# Designing a minibinder for a Burkholderiales extra-cytoplasmic solute receptor

Target receptor: MAKADPDGGTLLLSYTSHAINPALFDKKPFDPIKDFTPISLIATSPLLLVSRPDLGANNVRELIALAKSRPGKLSIAVAGLGSANHLAGEMFKQEARIDLVSVPYKGASPAIADVVAGQADLLLGNVATVQPLLRAGKVKGLGVSSLKRLPAFPQIAPIADVVPNFDYSSWYGLLGPAGMSADVVAQLEKAVRAAVASPAMRKRLAGEGLMPVGNDAAQFTQFLQGEIARWAKVVAVTGARMS

Starting binder: ERRRHQVGNLRIETVDRGNVPPIMFSFPDEDGETREYFVIAVRFDEDGNVRARPEPFTVPEDELDERLDEVADEL

Computed backbone of the complex, before any changes:
């Protein structure tokens, strides 16, 4: 019955899309919990709401006022339909009750380029992607999608200060095949924790705007369950579905 | 098979190397021309159990393949 294959298992990287995709598609490609063994959440990264440098708003409160005075006149660049960035941007529009025009792009690079050039007004992007332009003054930082400020950008307030409970992140986690033993999982979660806790690794992650986690499998499972439920609500509220 | 994701300068990769599937995080070195790798290599026996406690290690790019081969040969 069992083959004499020495290959015991395959470890998988999981991203925020692992929790989004079950809600986006009519056909369920997999059960995001039962078809895998969660091992550890490796790191998280909040999103930054940035604008072209000469936009007449310097924070989220001013942006909302500007957008309400000019409904349908401001644009927000969308780098990937169905991505966390896209869906978080749609939730921002709905919860702030503003009318921004979503403009799709074929990736983050062309979207960012248009914001820098003033062809698009706004972008909600990963910290690692936008921070070089923010430091160079080529875009303006309006808000962060985490509940706490980023240490690297203490002047940028949480979007949640104006839009309550606005807490969206990209994340990276480790999964294994379904049915891994608890002993194997415990050893792997220890290894992940040790790797991301090392001073060298933490410095490198912080330089990219990533926050190390390295939690245990039970905590990661609970995180995944929460993410799946939250993104299902976002898809339902925003109507963002993919065939 | 190598699966890869990049965010900013961070590259996160997994590689199917039989019973030694590494998980790797890499960043550019200060010169920007090579990468430094933070690696978790896991060894599985024929029954799918962890043979040795996985320990993370750090290696420059030009030593990565040799180091991974050494871990695989420690059977």

All structures here are models, and all binding outcomes are predictions drawn from them, not measurements.

## 1. What does Pro21Thr do?

Binder Pro21 grazes target Gly9 and Leu11. Threonine here is predicted to diminish binding sharply. The candidate has no reliable docked position, which such light contacts do not explain. The starting design stays.

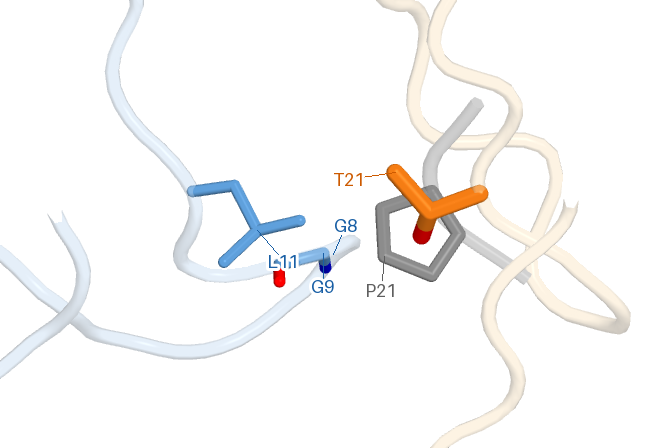
Pro21Thr near target Gly8, Gly9 and Leu11, with the old side chain gray, the new one orange and target residues blue. In every panel, a dashed line is a polar contact in that particular model; the text goes by what most predictions agree on, which may be fewer bonds.

## 2. How does His5Arg/Glu36Gly fare?

Binder His5 rests against target Tyr15 and Tyr172, while Glu36 forms a salt bridge with target Arg204. The pair is predicted to diminish binding greatly and is dropped. The model cannot place the binder confidently. Glycine forfeits the salt bridge and may loosen its strand, but either mutation could be responsible.

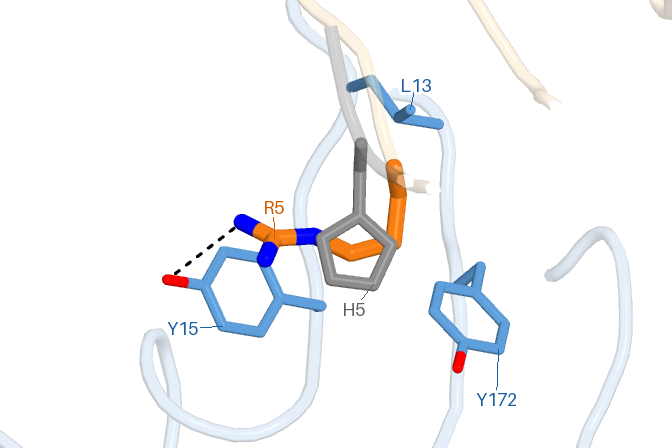
His5Arg beside target Leu13, Tyr15 and Tyr172.

## 3. What follows from Glu13Pro?

Binder Glu13, in the second strand, only brushes target Leu13. A steep fall in binding is predicted, so the candidate is discarded. No dependable pose emerges, perhaps because proline lacks the backbone NH used in strand pairing.

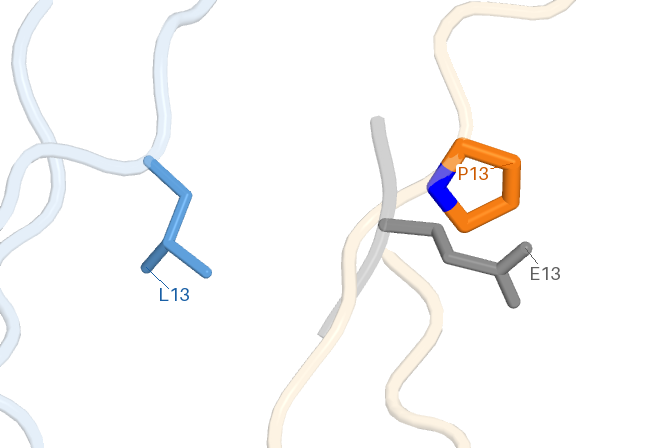
Glu13Pro near target Leu13.

## 4. What about Glu46Asp?

Binder Glu46 sits in a loop without lasting target contact. Binding is predicted to stay about the same, and the starting design is retained. Aspartate keeps the charge and likewise makes no steady contact.

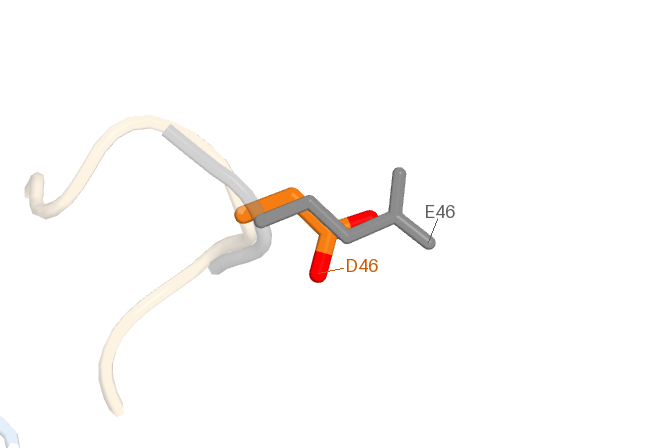
Glu46Asp, with no target residue close enough to draw.

## 5. What does His5Val change?

Binder His5 lies against target Tyr15 and Tyr172. Valine is predicted to diminish binding and is not kept. It retains both tyrosines and adds target Leu13; elsewhere, binder Val42 gains target Leu11 while binder Phe38 loses target Arg204. The local contacts do not account for the decline.

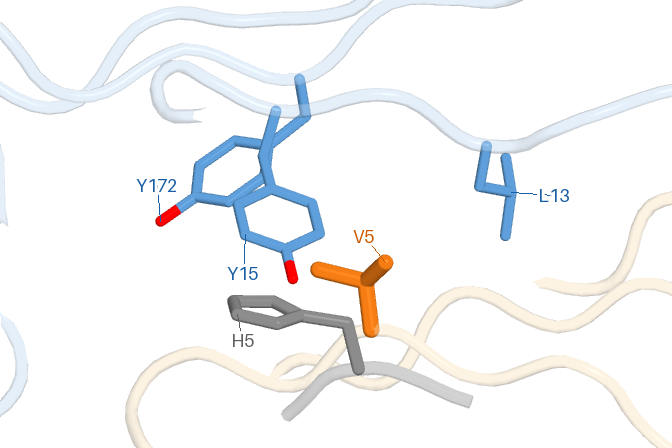
His5Val with target Leu13, Tyr15 and Tyr172.

## 6. How does His5Phe/Asn9Arg/Pro21Lys perform?

Binder His5 meets the target tyrosines, Asn9 hydrogen-bonds to target Glu208, and Pro21 skims target Gly9 and Leu11. This combination is predicted to diminish binding and is set aside. Phe5 adds target Leu13, Arg9 forms a salt bridge with Glu208, and Lys21 hardly touches the target. However, binder Ile12 loses target Tyr172, and binder Pro28 loses its backbone hydrogen bond to target Arg204. Those losses may outweigh the gains.

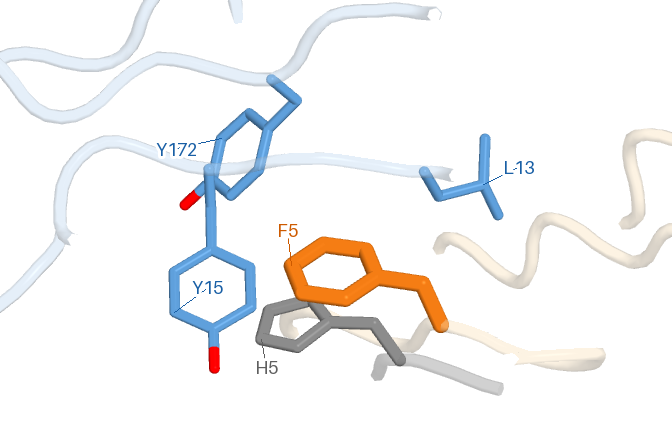
His5Phe against target Leu13, Tyr15 and Tyr172.

## 7. What comes of Asn9Gly/Phe44Tyr?

Binder Asn9 holds target Glu208 through side chain and backbone, while Phe44 grazes target Val184. Together the mutations are predicted to diminish binding severely, leaving the starting design ahead. No convincing pose is found. Losing the asparagine's hydrogen bond could matter, though the tyrosine's role cannot be separated.

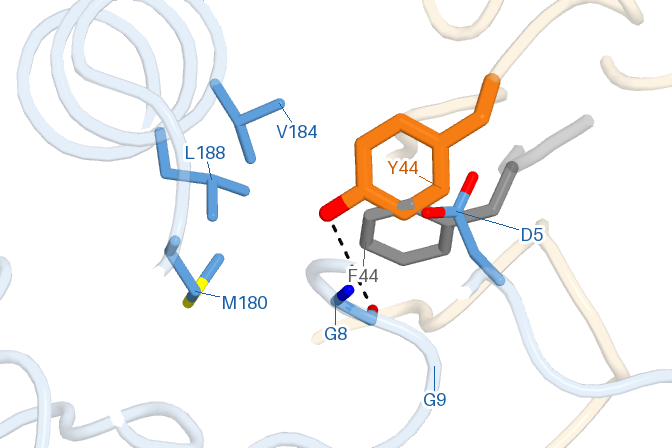
Phe44Tyr near target Gly8, Gly9, Met180, Val184 and Leu188.

## 8. What does Leu10Phe/Pro21Thr/Pro56Glu do?

Binder Leu10 contacts target Leu210, Pro21 brushes target Gly9 and Leu11, and Pro56 rests on target Ala194 and Ala195. The trio is predicted to boost binding greatly and becomes the best design so far.

Phe10 spans target Leu205 and Leu210, Glu56 hydrogen-bonds to target Ser198, and Thr21 has no steady contact. Binder Asp29 also gains a salt bridge with target Arg204. The larger ring may fill the leucine patch better, but no single mutation can be credited. Notably, Thr21 is tolerated here despite its poor showing alone.

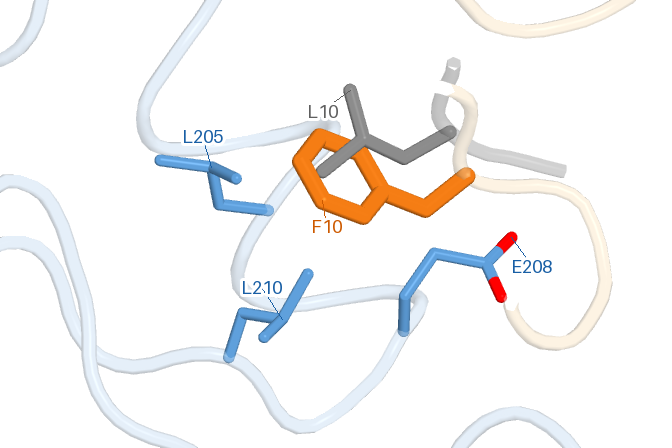
Leu10Phe beside target Leu205, Glu208 and Leu210.

## 9. How does Ile12Tyr/Thr14Trp/Phe44Ile compare?

Binder Ile12 and Thr14 both lean on target Leu13, and Phe44 now meets target Met180. A large drop in binding is predicted, and the candidate is dropped. Tyr12 adds target Tyr15 and Tyr172, Trp14 stays on Leu13, and Ile44 leaves Met180, only grazing target Val184. Crowding around Leu13 or the lost methionine contact could be the cause.

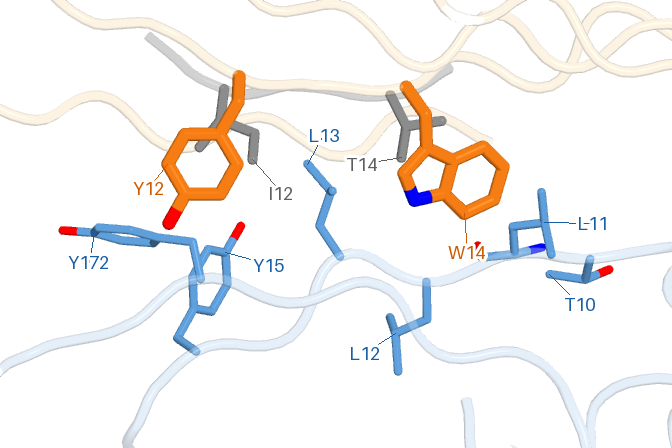
Ile12Tyr and Thr14Trp near target Leu11, Leu13, Tyr15 and Tyr172.

## 10. What is the effect of Arg3Gln?

Binder Arg3 makes only glancing contact with target Gly9, Leu11 and Leu12. Glutamine is predicted to boost binding, giving a new best design so far. It hydrogen-bonds to the backbone of target Leu11 and Leu13 and packs against Leu12. Its amide can both donate and accept hydrogen bonds, which probably suits an exposed strand edge.

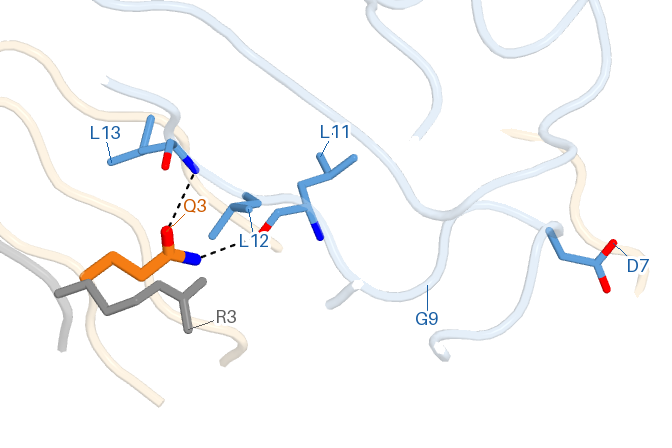
Arg3Gln alongside target Leu11, Leu12 and Leu13.

## 11. What happens with Val7Tyr/Phe38Tyr/Ile40Met?

Binder Val7 touches target Asn126. On the target's helices, binder Phe38 covers Ala200, Met201 and Arg204, and Ile40 covers Ala191, Val192 and Ala195. The set is predicted to diminish binding heavily and is not adopted.

Tyr7 reaches widely, hydrogen-bonding to target Ser45 and the Val127 backbone. Yet Tyr38 loses Arg204, Met40 loses Ala195, and binder Phe25 leaves target Ile42. The new contacts may come at the expense of the central packing.

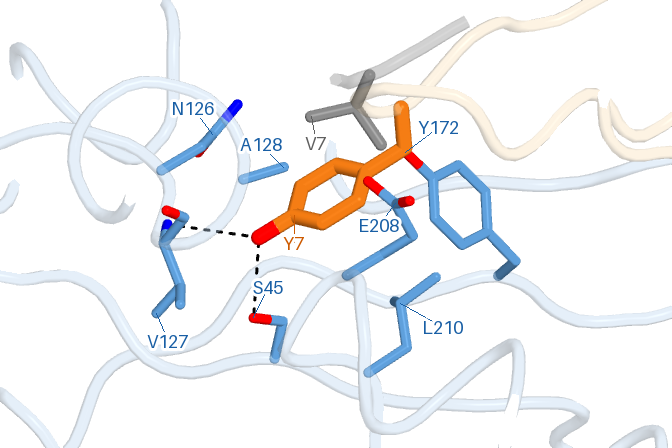
Val7Tyr among target Ser45, Asn126, Val127, Tyr172 and Glu208.

## 12. What about Pro54Lys?

Binder Pro54 now rests on target Ala195. Lysine is predicted to leave binding essentially unchanged and is not carried forward. It keeps the same contact, suggesting that proline's ring is dispensable here.

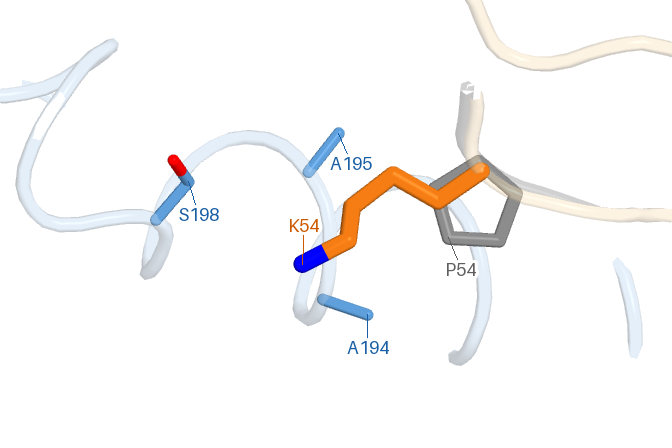
Pro54Lys near target Ala194, Ala195 and Ser198.

## 13. How does Ile12His fare?

Binder Ile12 nestles against target Leu13 and Tyr172. Histidine is predicted to diminish binding, so isoleucine stays. The partners are unchanged, but a polar ring probably suits this greasy surface less well than a branched aliphatic chain.

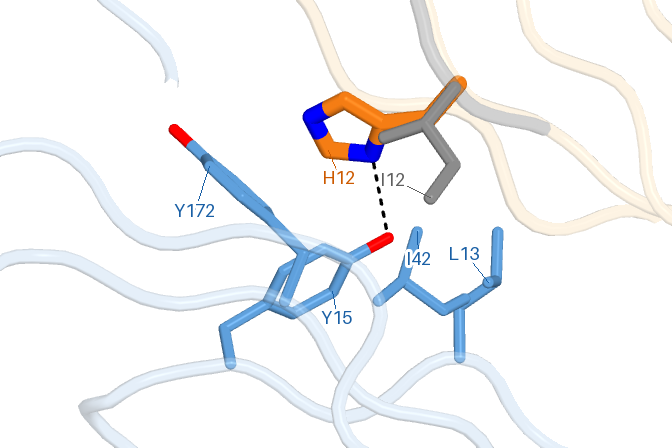
Ile12His with target Leu13, Tyr15, Ile42 and Tyr172.

## 14. What does Phe27Gln change?

Binder Phe27 lies across target Arg204, Leu205 and Glu208. The prediction is for greatly diminished binding, and phenylalanine is retained. Glutamine merely grazes Arg204 and Glu208, and binder Asn9 loses its hydrogen bonds to Glu208. The ring likely both covers this helix and helps position the nearby binder loop.

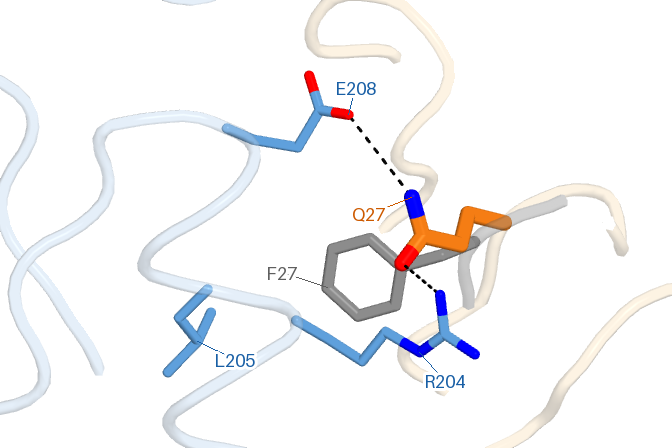
Phe27Gln facing target Arg204, Leu205 and Glu208.

## 15. What comes of His5Val/Ala52Ile?

Binder His5 contacts target Tyr15 and Tyr172, while Ala52 scarcely reaches target Gln187, Leu188 and Ala191. The pair is predicted to boost binding and takes over as the best design so far.

Val5 again adds target Leu13, and Ile52 packs against Gln187 and Leu188, though binder Glu56 loses its bond to target Ser198. Since valine alone did poorly, gap filling by isoleucine is a tempting explanation, but the rest of the binder has also changed since then.

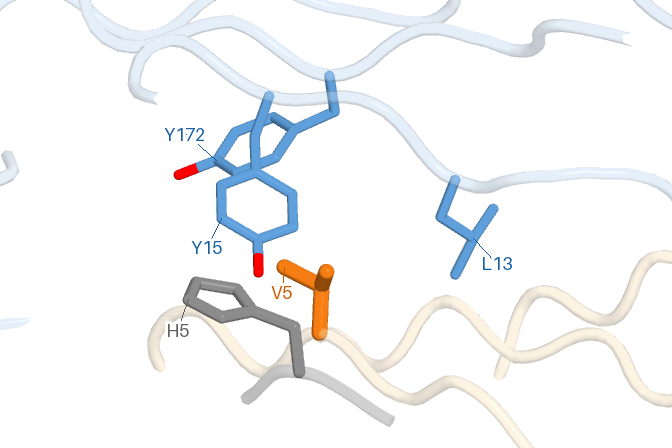
His5Val next to target Leu13, Tyr15 and Tyr172.

## 16. How does Gln3Arg/Phe10His/Asp16Tyr perform?

Binder Gln3 bonds to the target's strand backbone, Phe10 covers target Leu205 and Leu210, and Asp16 skims target Gly9 and Thr10. These mutations are predicted to diminish binding and are not kept.

His10 hydrogen-bonds to target Tyr172 and Glu208, and Tyr16 to target Asp7. But His10 leaves Leu205, and Arg3 lacks glutamine's backbone bonds. The reversal at position 3 probably contributes, given the tenth candidate.

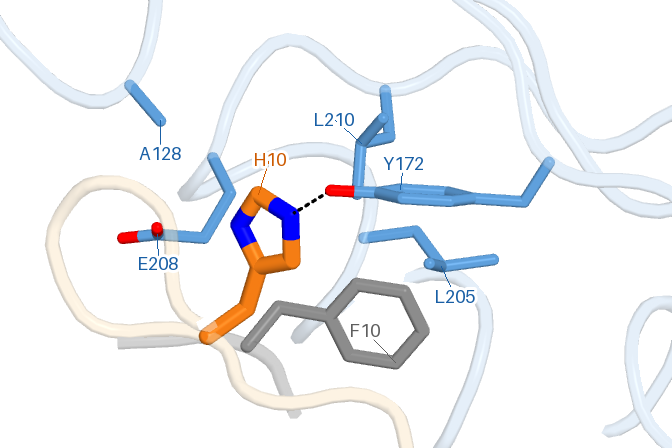
Phe10His among target Tyr172, Leu205, Glu208 and Leu210.

## 17. What follows from Phe10Lys/Glu13Tyr?

Binder Phe10 sits on target Leu205 and Leu210, while Glu13 brushes target Leu13. Binding is predicted to diminish drastically, and the candidate is discarded. The binder shifts, neither new residue makes steady contact, and binder Gln3 loses its backbone bonds. Putting a charge in place of a hydrophobic anchor is a plausible cause, though Tyr13 may contribute.

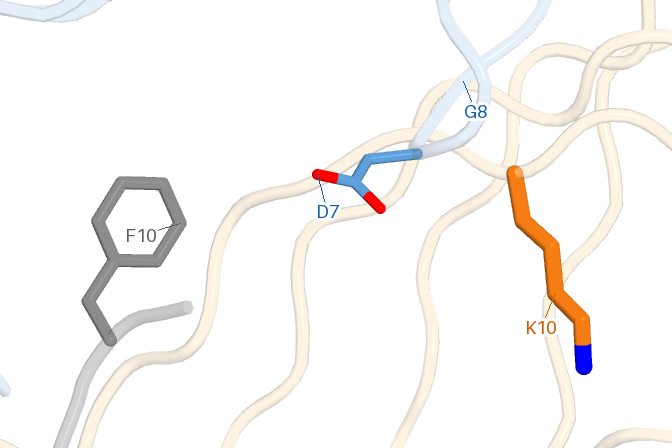
Phe10Lys, with the earlier binder overlaid on the new pose, near target Asp7 and Gly8.

## The resulting design

The fifteenth candidate is the overall best, with a confidently modeled interface and far stronger predicted binding than the start. It carries Arg3Gln/His5Val/Leu10Phe/Pro21Thr/Ala52Ile/Pro56Glu.

Final binder: ERQRVQVGNFRIETVDRGNVTPIMFSFPDEDGETREYFVIAVRFDEDGNVRIRPEEFTVPEDELDERLDEVADEL

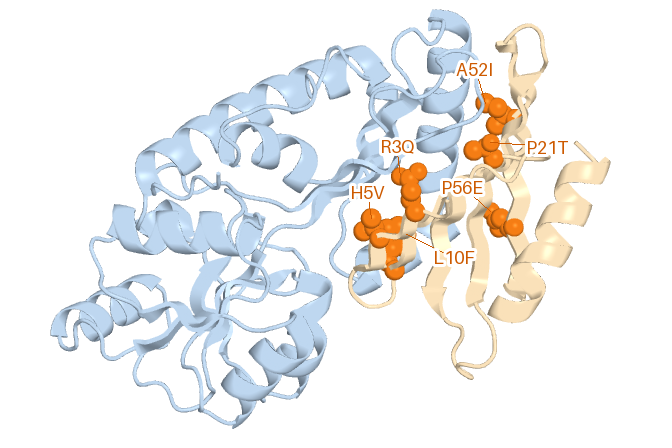
The final complex, with the target pale blue, the binder pale orange and the changed side chains as orange spheres.

## What does this target want?

The predictions favor a binder sheet with a hydrophobic face. Along the target's strands, they favor glutamine at binder position 3 for the Leu11 and Leu13 backbone, and isoleucine at 12 for Leu13 and Tyr172. Around the target's Met201 to Leu210 stretch, they favor phenylalanine at binder positions 27 and, less directly tested, 10.

The best model also uses binder Phe25, Phe38, Ile40 and Ile52 to cover the target helices, with binder Asn9 and Glu36 pairing with target Glu208 and Arg204. The individual contributions of these residues remain uncertain.

The predictions argue against proline at binder position 13 and against polar replacements at 12, 27 and probably 10. Bulky additions warrant caution when existing packing is lost, while positions 46 and 54 tolerate the changes tried.